# Editing a nanobody against an MD-2-related lipid-recognition protein

The target is an MD-2-related lipid-recognition domain-containing protein from Anaeramoeba flamelloides.

Target sequence: MFRLFLISLILVSSVFSQEWEICDKTIDYELTLQNVTISPDPPRVGRDVTIKLEGELIKIVDGGSVNILIKYDGATIYNRESELCSDPDDFPCPHPQGKVKFHKSLQIPSFAPAGTYSGQISITDQDNDAPIICFKYDMPVVN

Starting nanobody, numbered sequentially along the chain: QVQLQESGGGLVQAGGSLRLSCAASGNSDSLGIAGWYRQAPGKEREFVAAIIFRGWTKYADSVKGRFTISRDNAKNTVYLQMNSLKPEDTAVYYCASGFDGYWGQGTQVTVSS

In silico complex, binder last:
Amino acid sequence: MFRLFLISLILVSSVFSQEWEICDKTIDYELTLQNVTISPDPPRVGRDVTIKLEGELIKIVDGGSVNILIKYDGATIYNRESELCSDPDDFPCPHPQGKVKFHKSLQIPSFAPAGTYSGQISITDQDNDAPIICFKYDMPVVN
Amino acid sequence: QVQLQESGGGLVQAGGSLRLSCAASGNSDSLGIAGWYRQAPGKEREFVAAIIFRGWTKYADSVKGRFTISRDNAKNTVYLQMNSLKPEDTAVYYCASGFDGYWGQGTQVTVSS
Repeated sequence: MFRLFLISLILVSSVFSQEWEICDKTIDYELTLQNVTISPDPPRVGRDVTIKLEGELIKIVDGGSVNILIKYDGATIYNRESELCSDPDDFPCPHPQGKVKFHKSLQIPSFAPAGTYSGQISITDQDNDAPIICFKYDMPVVN
Repeated sequence: QVQLQESGGGLVQAGGSLRLSCAASGNSDSLGIAGWYRQAPGKEREFVAAIIFRGWTKYADSVKGRFTISRDNAKNTVYLQMNSLKPEDTAVYYCASGFDGYWGQGTQVTVSS
């Protein structure tokens, strides 16, 4: 009896619901984000980390920008903007309406401290600067 | 885009000091995480020092106690104060921006015995 409900408490999936969240749920994004995963889990200092996104585009996208913002202990440690269509293997442009999958890899610097990093990824359509997606993610990095 | 400019290298006698500077341009918080690497002729590039934010620092064992990394937020510049220099410190020193992999052109440090 007592052991069974302890095992049930351990299996509560609240851990997975804390991995990512939409920046502003009142915004009509062009991408309906369905899943975000990080590999490896946990990420390691000095190694690559890959972020994979899956979702549904409600319109064709032919260009835009990606902003990646990373914080550690409340301080911004990375804030860079790049072109969405710069690598067609990551995101082919024009991208039709419908299912979208892509991944992006970053190398965690060998001098980075272990601990939890807070990330935000924002993607903006070149068409009227419309928001494609914005989401936040916590990344527990180990040695 | 971020551009990194190193300065302050030169020729110095063993036991002397130099102060390297790495100035960033192209954005307002480009050096939130920055590091110094060095490369001697015929050797692999090695880590020297890093600064993550206002107080967190990391040093290679070979430079601990002799080198100090610091940041001037008003100038968007990271410094490497190098004291008690040894001939083994002779190398080209490179400033690097963290996750995006930007590098400066390097500055030569030569320590004569």

Every structure and effect described here comes from computer prediction, not measurement.

## I52F

Taken on its own, I52F is predicted to disfavor binding. The binder's I52, in CDR2, rests against target P113, and with phenylalanine there the complex has no reliable placement. A rigid ring may not fit where the smaller, branched side chain does.

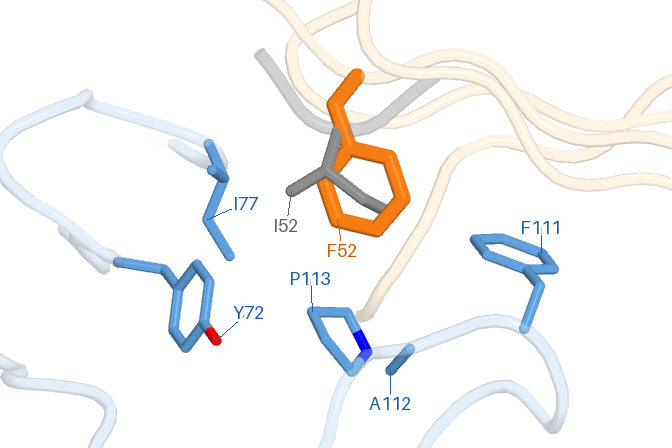
I52F near target Y72, I77 and P113, with the old side chain in gray, the new one in orange and target residues in blue. These views use one predicted model apiece and draw its polar contacts as dashes; the description keeps to bonds found in a majority of the models.

## F99L

Here's the takeaway for F99L: predicted binding deteriorates. In CDR3, F99 nestles among target I70, I77, Y78, I108, P109 and Y117. Leucine is also hydrophobic, but the docking becomes uncertain, suggesting that this patch needs the ring's size and shape.

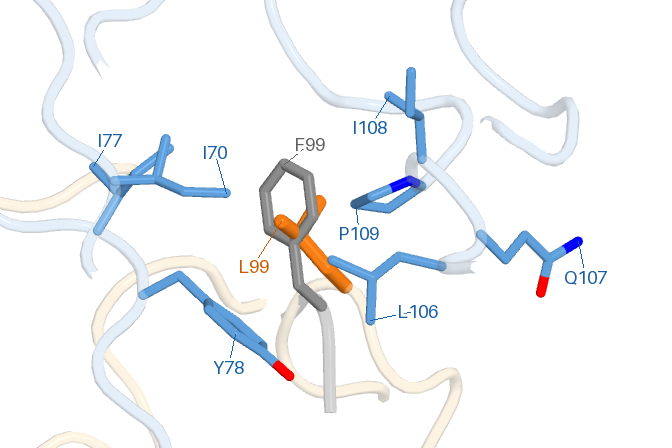
F99L near target I70, I77, Y78 and P109.

## S97Y

Following S97Y, the modelled complex is less stable. This CDR3 serine has no consistent contact with the target, and the tyrosine mutant fails to settle into a clear position. Lost contacts cannot explain that, though the added bulk might disturb the loop.

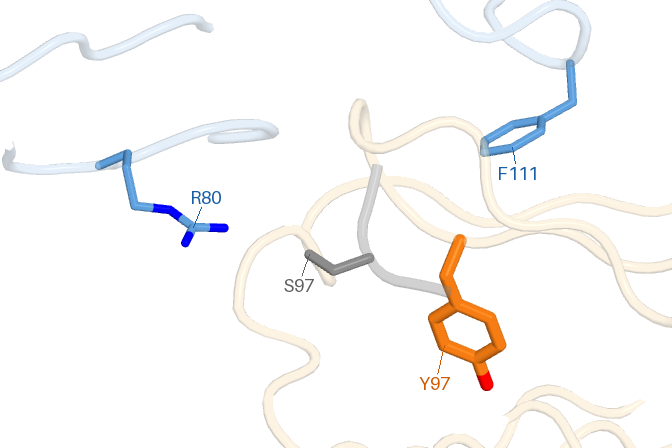
S97Y with target R80 and F111.

## Y102D

Next comes Y102D, predicted to bind more tightly than the running best. Y102 in CDR3 only grazes target R80, and aspartate makes no lasting contact at this stage. A negative charge near that arginine may still help. The edit is carried forward.

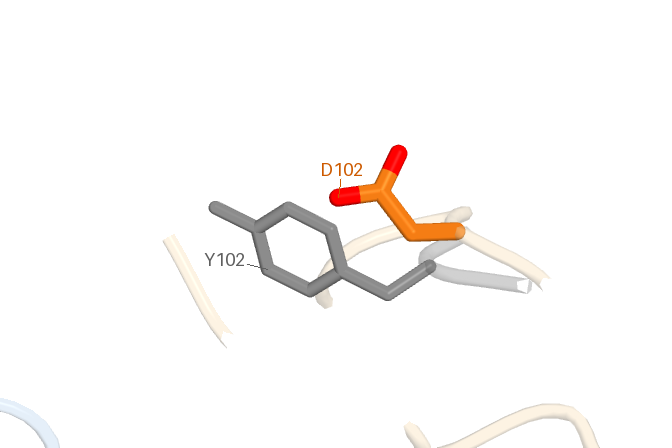
Y102D, with the old binder laid onto the new pose and no target residue close enough to draw.

## G32D

The G32D substitution sharply reduces predicted affinity. G32 in CDR1 brushes target T76 and I77, and aspartate leaves the binding geometry unresolved. There may be no room for a side chain, or the loop may need glycine's flexibility.

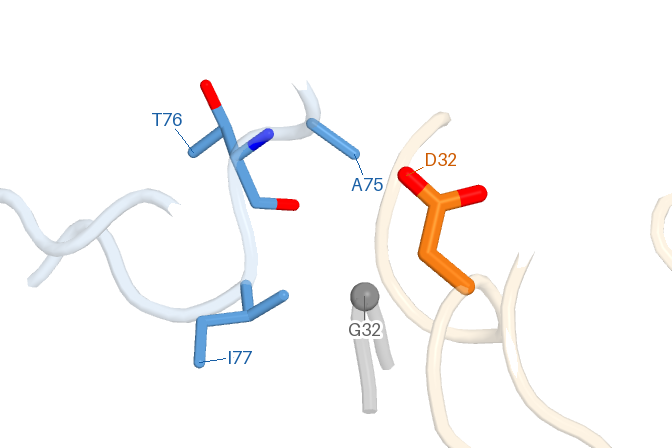
G32D beside target A75, T76 and I77.

## D29S and G32W

In silico, D29S with G32W should lower affinity greatly. D29 in CDR1 shares a backbone hydrogen bond with target N79, and the mutant has no dependable pose. Serine could in principle keep that bond, so crowding by tryptophan near target T76 and I77 is the likelier culprit, but the edits are not separated.

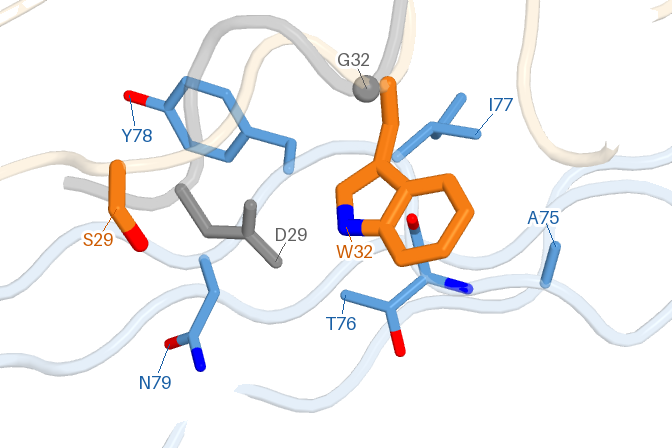
G32W and D29S laid onto the earlier design's pose, near target T76, I77 and N79.

## G32F

By itself, G32F is expected to weaken binding. Glycine's light touch on target T76 and I77 again gives way to uncertain docking. Both charged and hydrophobic replacements fare poorly, which points to space or backbone shape as the constraint.

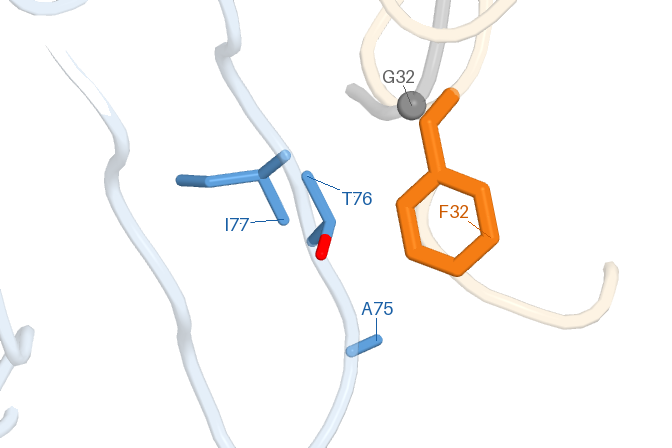
G32F beside target A75, T76 and I77.

## G101L

The takeaway for G101L is that predicted binding improves. This CDR3 glycine just reaches target Q107, whereas leucine lies against target P109 and F111, plausibly burying more hydrophobic surface.

Its neighbors adjust too. Binder D100 gives up its packing and hydrogen bond with target Y78 to rest on target L106 and bond to the Q107 backbone, while binder F99 loses its backbone bond to Q107. G101L joins the running best.

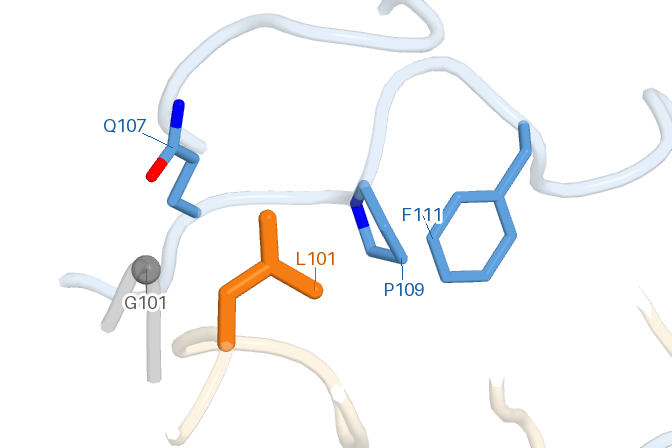
G101L with target Q107, P109 and F111.

## G32W and F53W

With G32W and F53W, the modelled complex is far less stable. Beforehand, binder G32 skims target T76 and I77, and F53 in CDR2 leans on target A75. Afterward, no convincing arrangement emerges. This fits the other results at position 32, leaving the effect of F53W unknown.

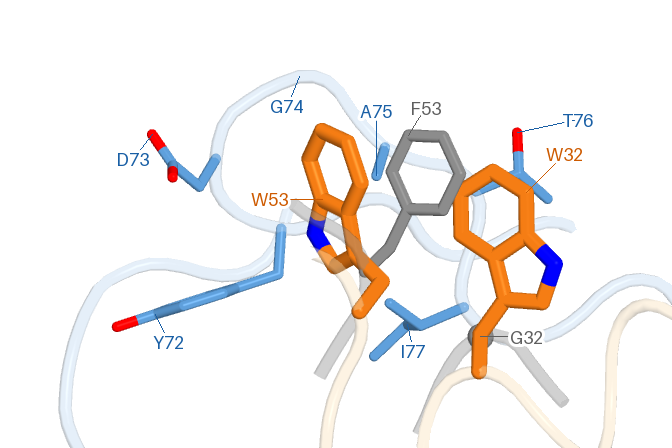
F53W and G32W near target Y72, A75, T76 and I77.

## A34T

The edit under evaluation is A34T, and the mutant is predicted to bind about as tightly as the running best. Either residue at this CDR1 position makes only glancing contact with target F111. Binder L101 loses F111, D100 returns to target Y78, and F99 regains its backbone bond to target Q107. These shifts seem to balance, and A34 stays.

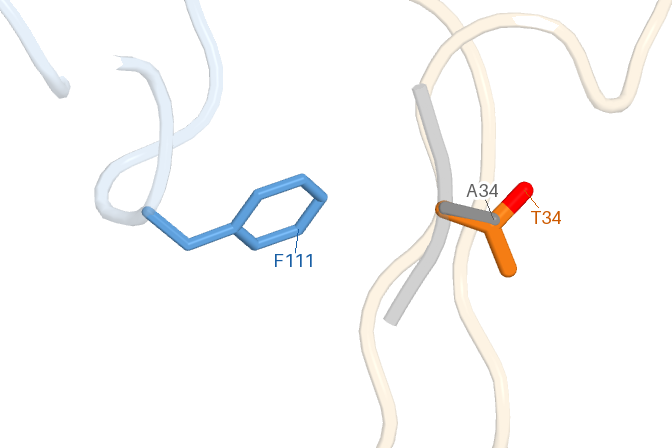
A34T beside target F111.

## F99R

The F99R substitution greatly reduces computed affinity. The packing of binder F99 against target I70, I77, Y78 and their neighbors gives way to an ill-defined complex. Arginine probably suits this site poorly because it brings a charge into largely hydrophobic surroundings.

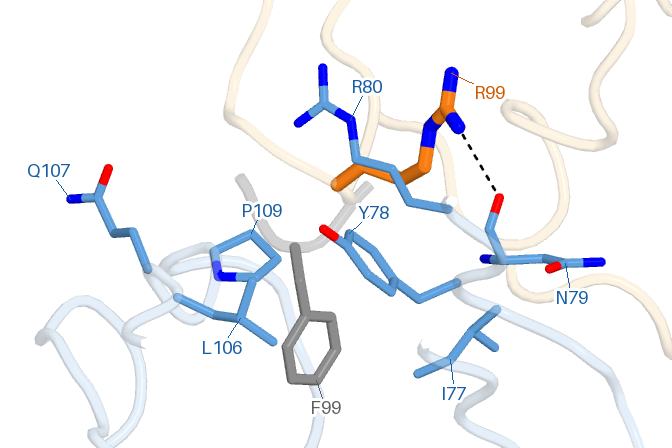
F99R near target I77, Y78, R80 and P109.

## A96L

In silico, A96L should lower affinity. Neither residue at the base of CDR3 holds a contact with the target, so the effect is presumably indirect. Binder I52, W56 and D100 lose target Y72, P113 and L106, respectively, while binder F53 gains Y72 and I77, and D100 gains Y78. The larger side chain may nudge the loops into a poorer fit.

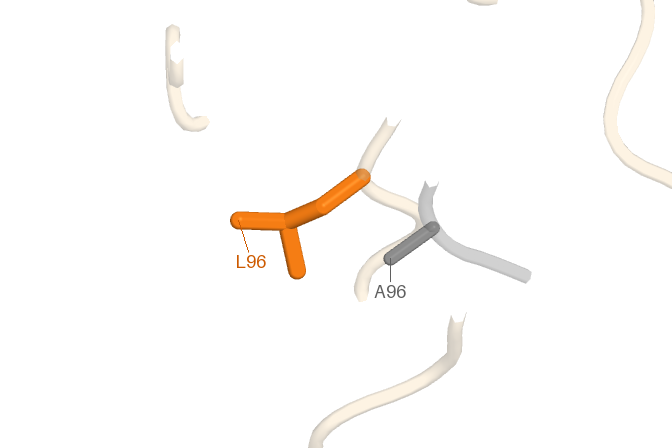
A96L, with no target residue close enough to draw.

## F99Y

Taken alone, F99Y strongly disfavors binding in the prediction. Tyrosine adds only a hydroxyl, yet the ring's seat among target I70, I77, Y78 and Y117 can no longer be modelled with confidence. Together with leucine and arginine, this suggests a snug site that wants a purely nonpolar ring.

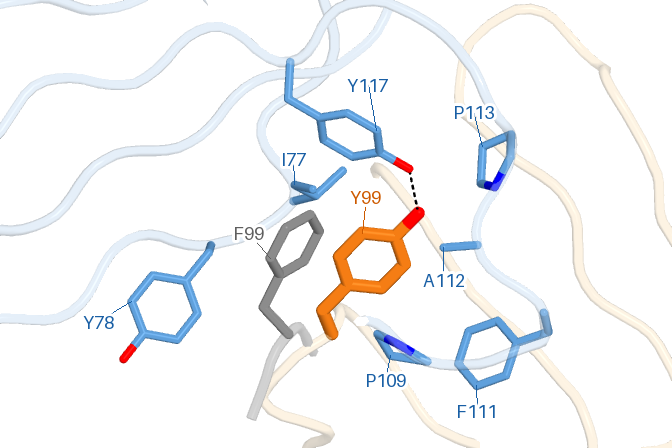
F99Y near target I77, Y78, P109 and Y117.

## S30A

Here's the takeaway for S30A: modelled binding improves. S30 in CDR1 has only marginal contact with target R80, whereas A30 hydrogen-bonds to it through the binder's backbone. Binder F99 also gains packing against target Q107. Alanine's methyl cannot hydrogen-bond, so it may help by letting the loop sit differently. The edit is kept.

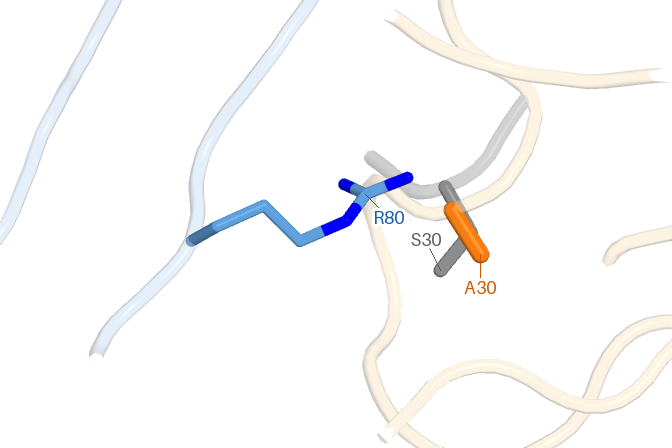
S30A beside target R80.

## F53R and R54S

Following F53R and R54S, the complex is predicted to be more stable. Both original CDR2 residues lie against target A75. R53 keeps that contact and adds a hydrogen bond to the backbone of target T76, while S54 rests on target D73. Arginine's long stem and polar tip seem well suited to packing and bonding at once, though neither edit can be credited alone. Both are carried forward.

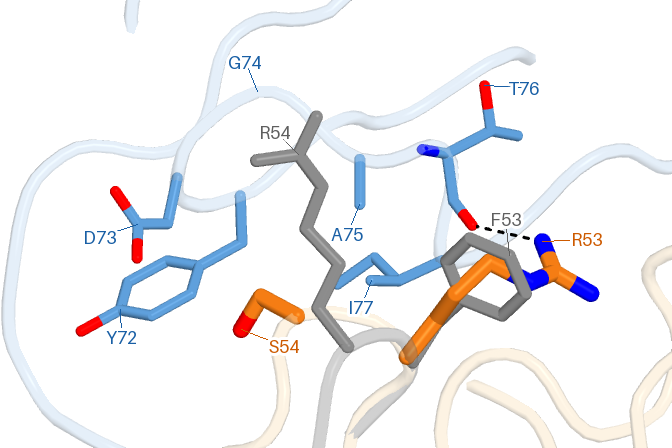
F53R and R54S near target D73, A75 and T76.

## S28E

With S28E, the binder is expected to hold the target about as tightly as the running best. Neither serine nor glutamate at this CDR1 position makes a persistent contact, so the new charge apparently has little to act on. S28 stays.

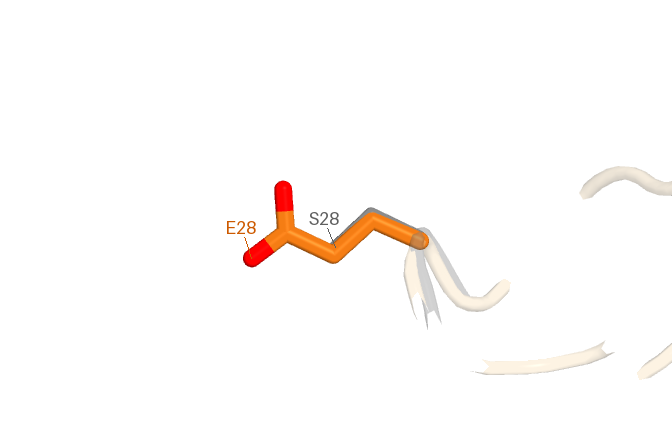
S28E, with no target residue close enough to draw.

## S54Y and S97N

The S54Y and S97N substitutions together sharply reduce predicted affinity. Binder position 54 loses its contact with target D73, while position 97 grazes target R80 before and after. Binder I33 and R53 lose their hydrogen bonds to the backbones of target I77 and T76, and D100 trades packing on target L106 for a bond to Y78. The binder seems to loosen its hold on that strand, but either edit could be responsible.

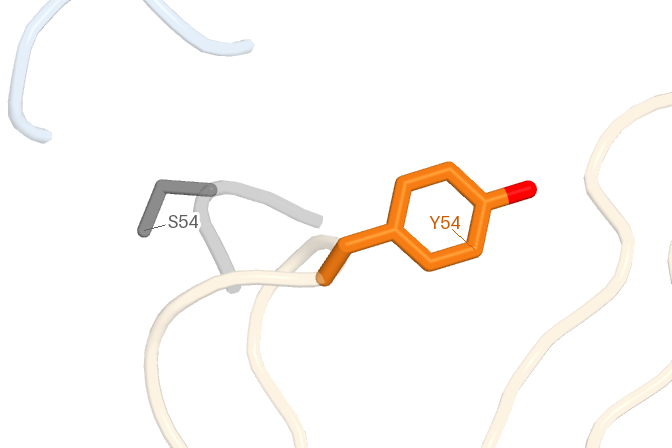
S54Y, with the old binder laid onto the new pose and no target residue close enough to draw.

## What this target wants from a binder

The best design combines S30A, F53R, R54S, G101L and Y102D. It has a confidently modelled interface and is predicted to bind far better than the starting nanobody.

Final sequence: QVQLQESGGGLVQAGGSLRLSCAASGNSDALGIAGWYRQAPGKEREFVAAIIRSGWTKYADSVKGRFTISRDNAKNTVYLQMNSLKPEDTAVYYCASGFDLDWGQGTQVTVSS

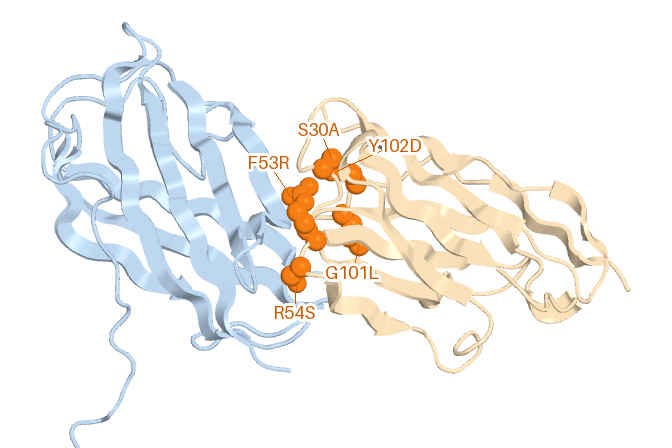
The final complex, with the target in pale blue, the binder in pale orange and side chains that differ from the start as orange spheres.

The predictions favor a hydrophobic center. Binder F99 sits among target I70, I77, Y78, I108, P109 and Y117, and no tested replacement matches phenylalanine. Binder I33, Y37, F47, A50 and L101 gather around target F111, while I52 and W56 cover target P113. Leucine is preferred to glycine at 101, and isoleucine to phenylalanine at 52.

Around that center, the models favor polar contacts along the target's strands. Binder R53, paired with a small S54, bonds to the T76 backbone, I33 pairs backbones with I77, N27 and D29 bond to N79, and D100 reaches the Q107 backbone. In the final model, binder D102 forms a salt bridge with target R80, supporting an acidic side chain there.

Finally, the predictions favor keeping several binder positions small: glycine at 32, alanine at 30 and 96, and serine at 97. They argue against extra bulk at 32, 96 and 97, against polar groups at 99, and against combining S54Y with S97N.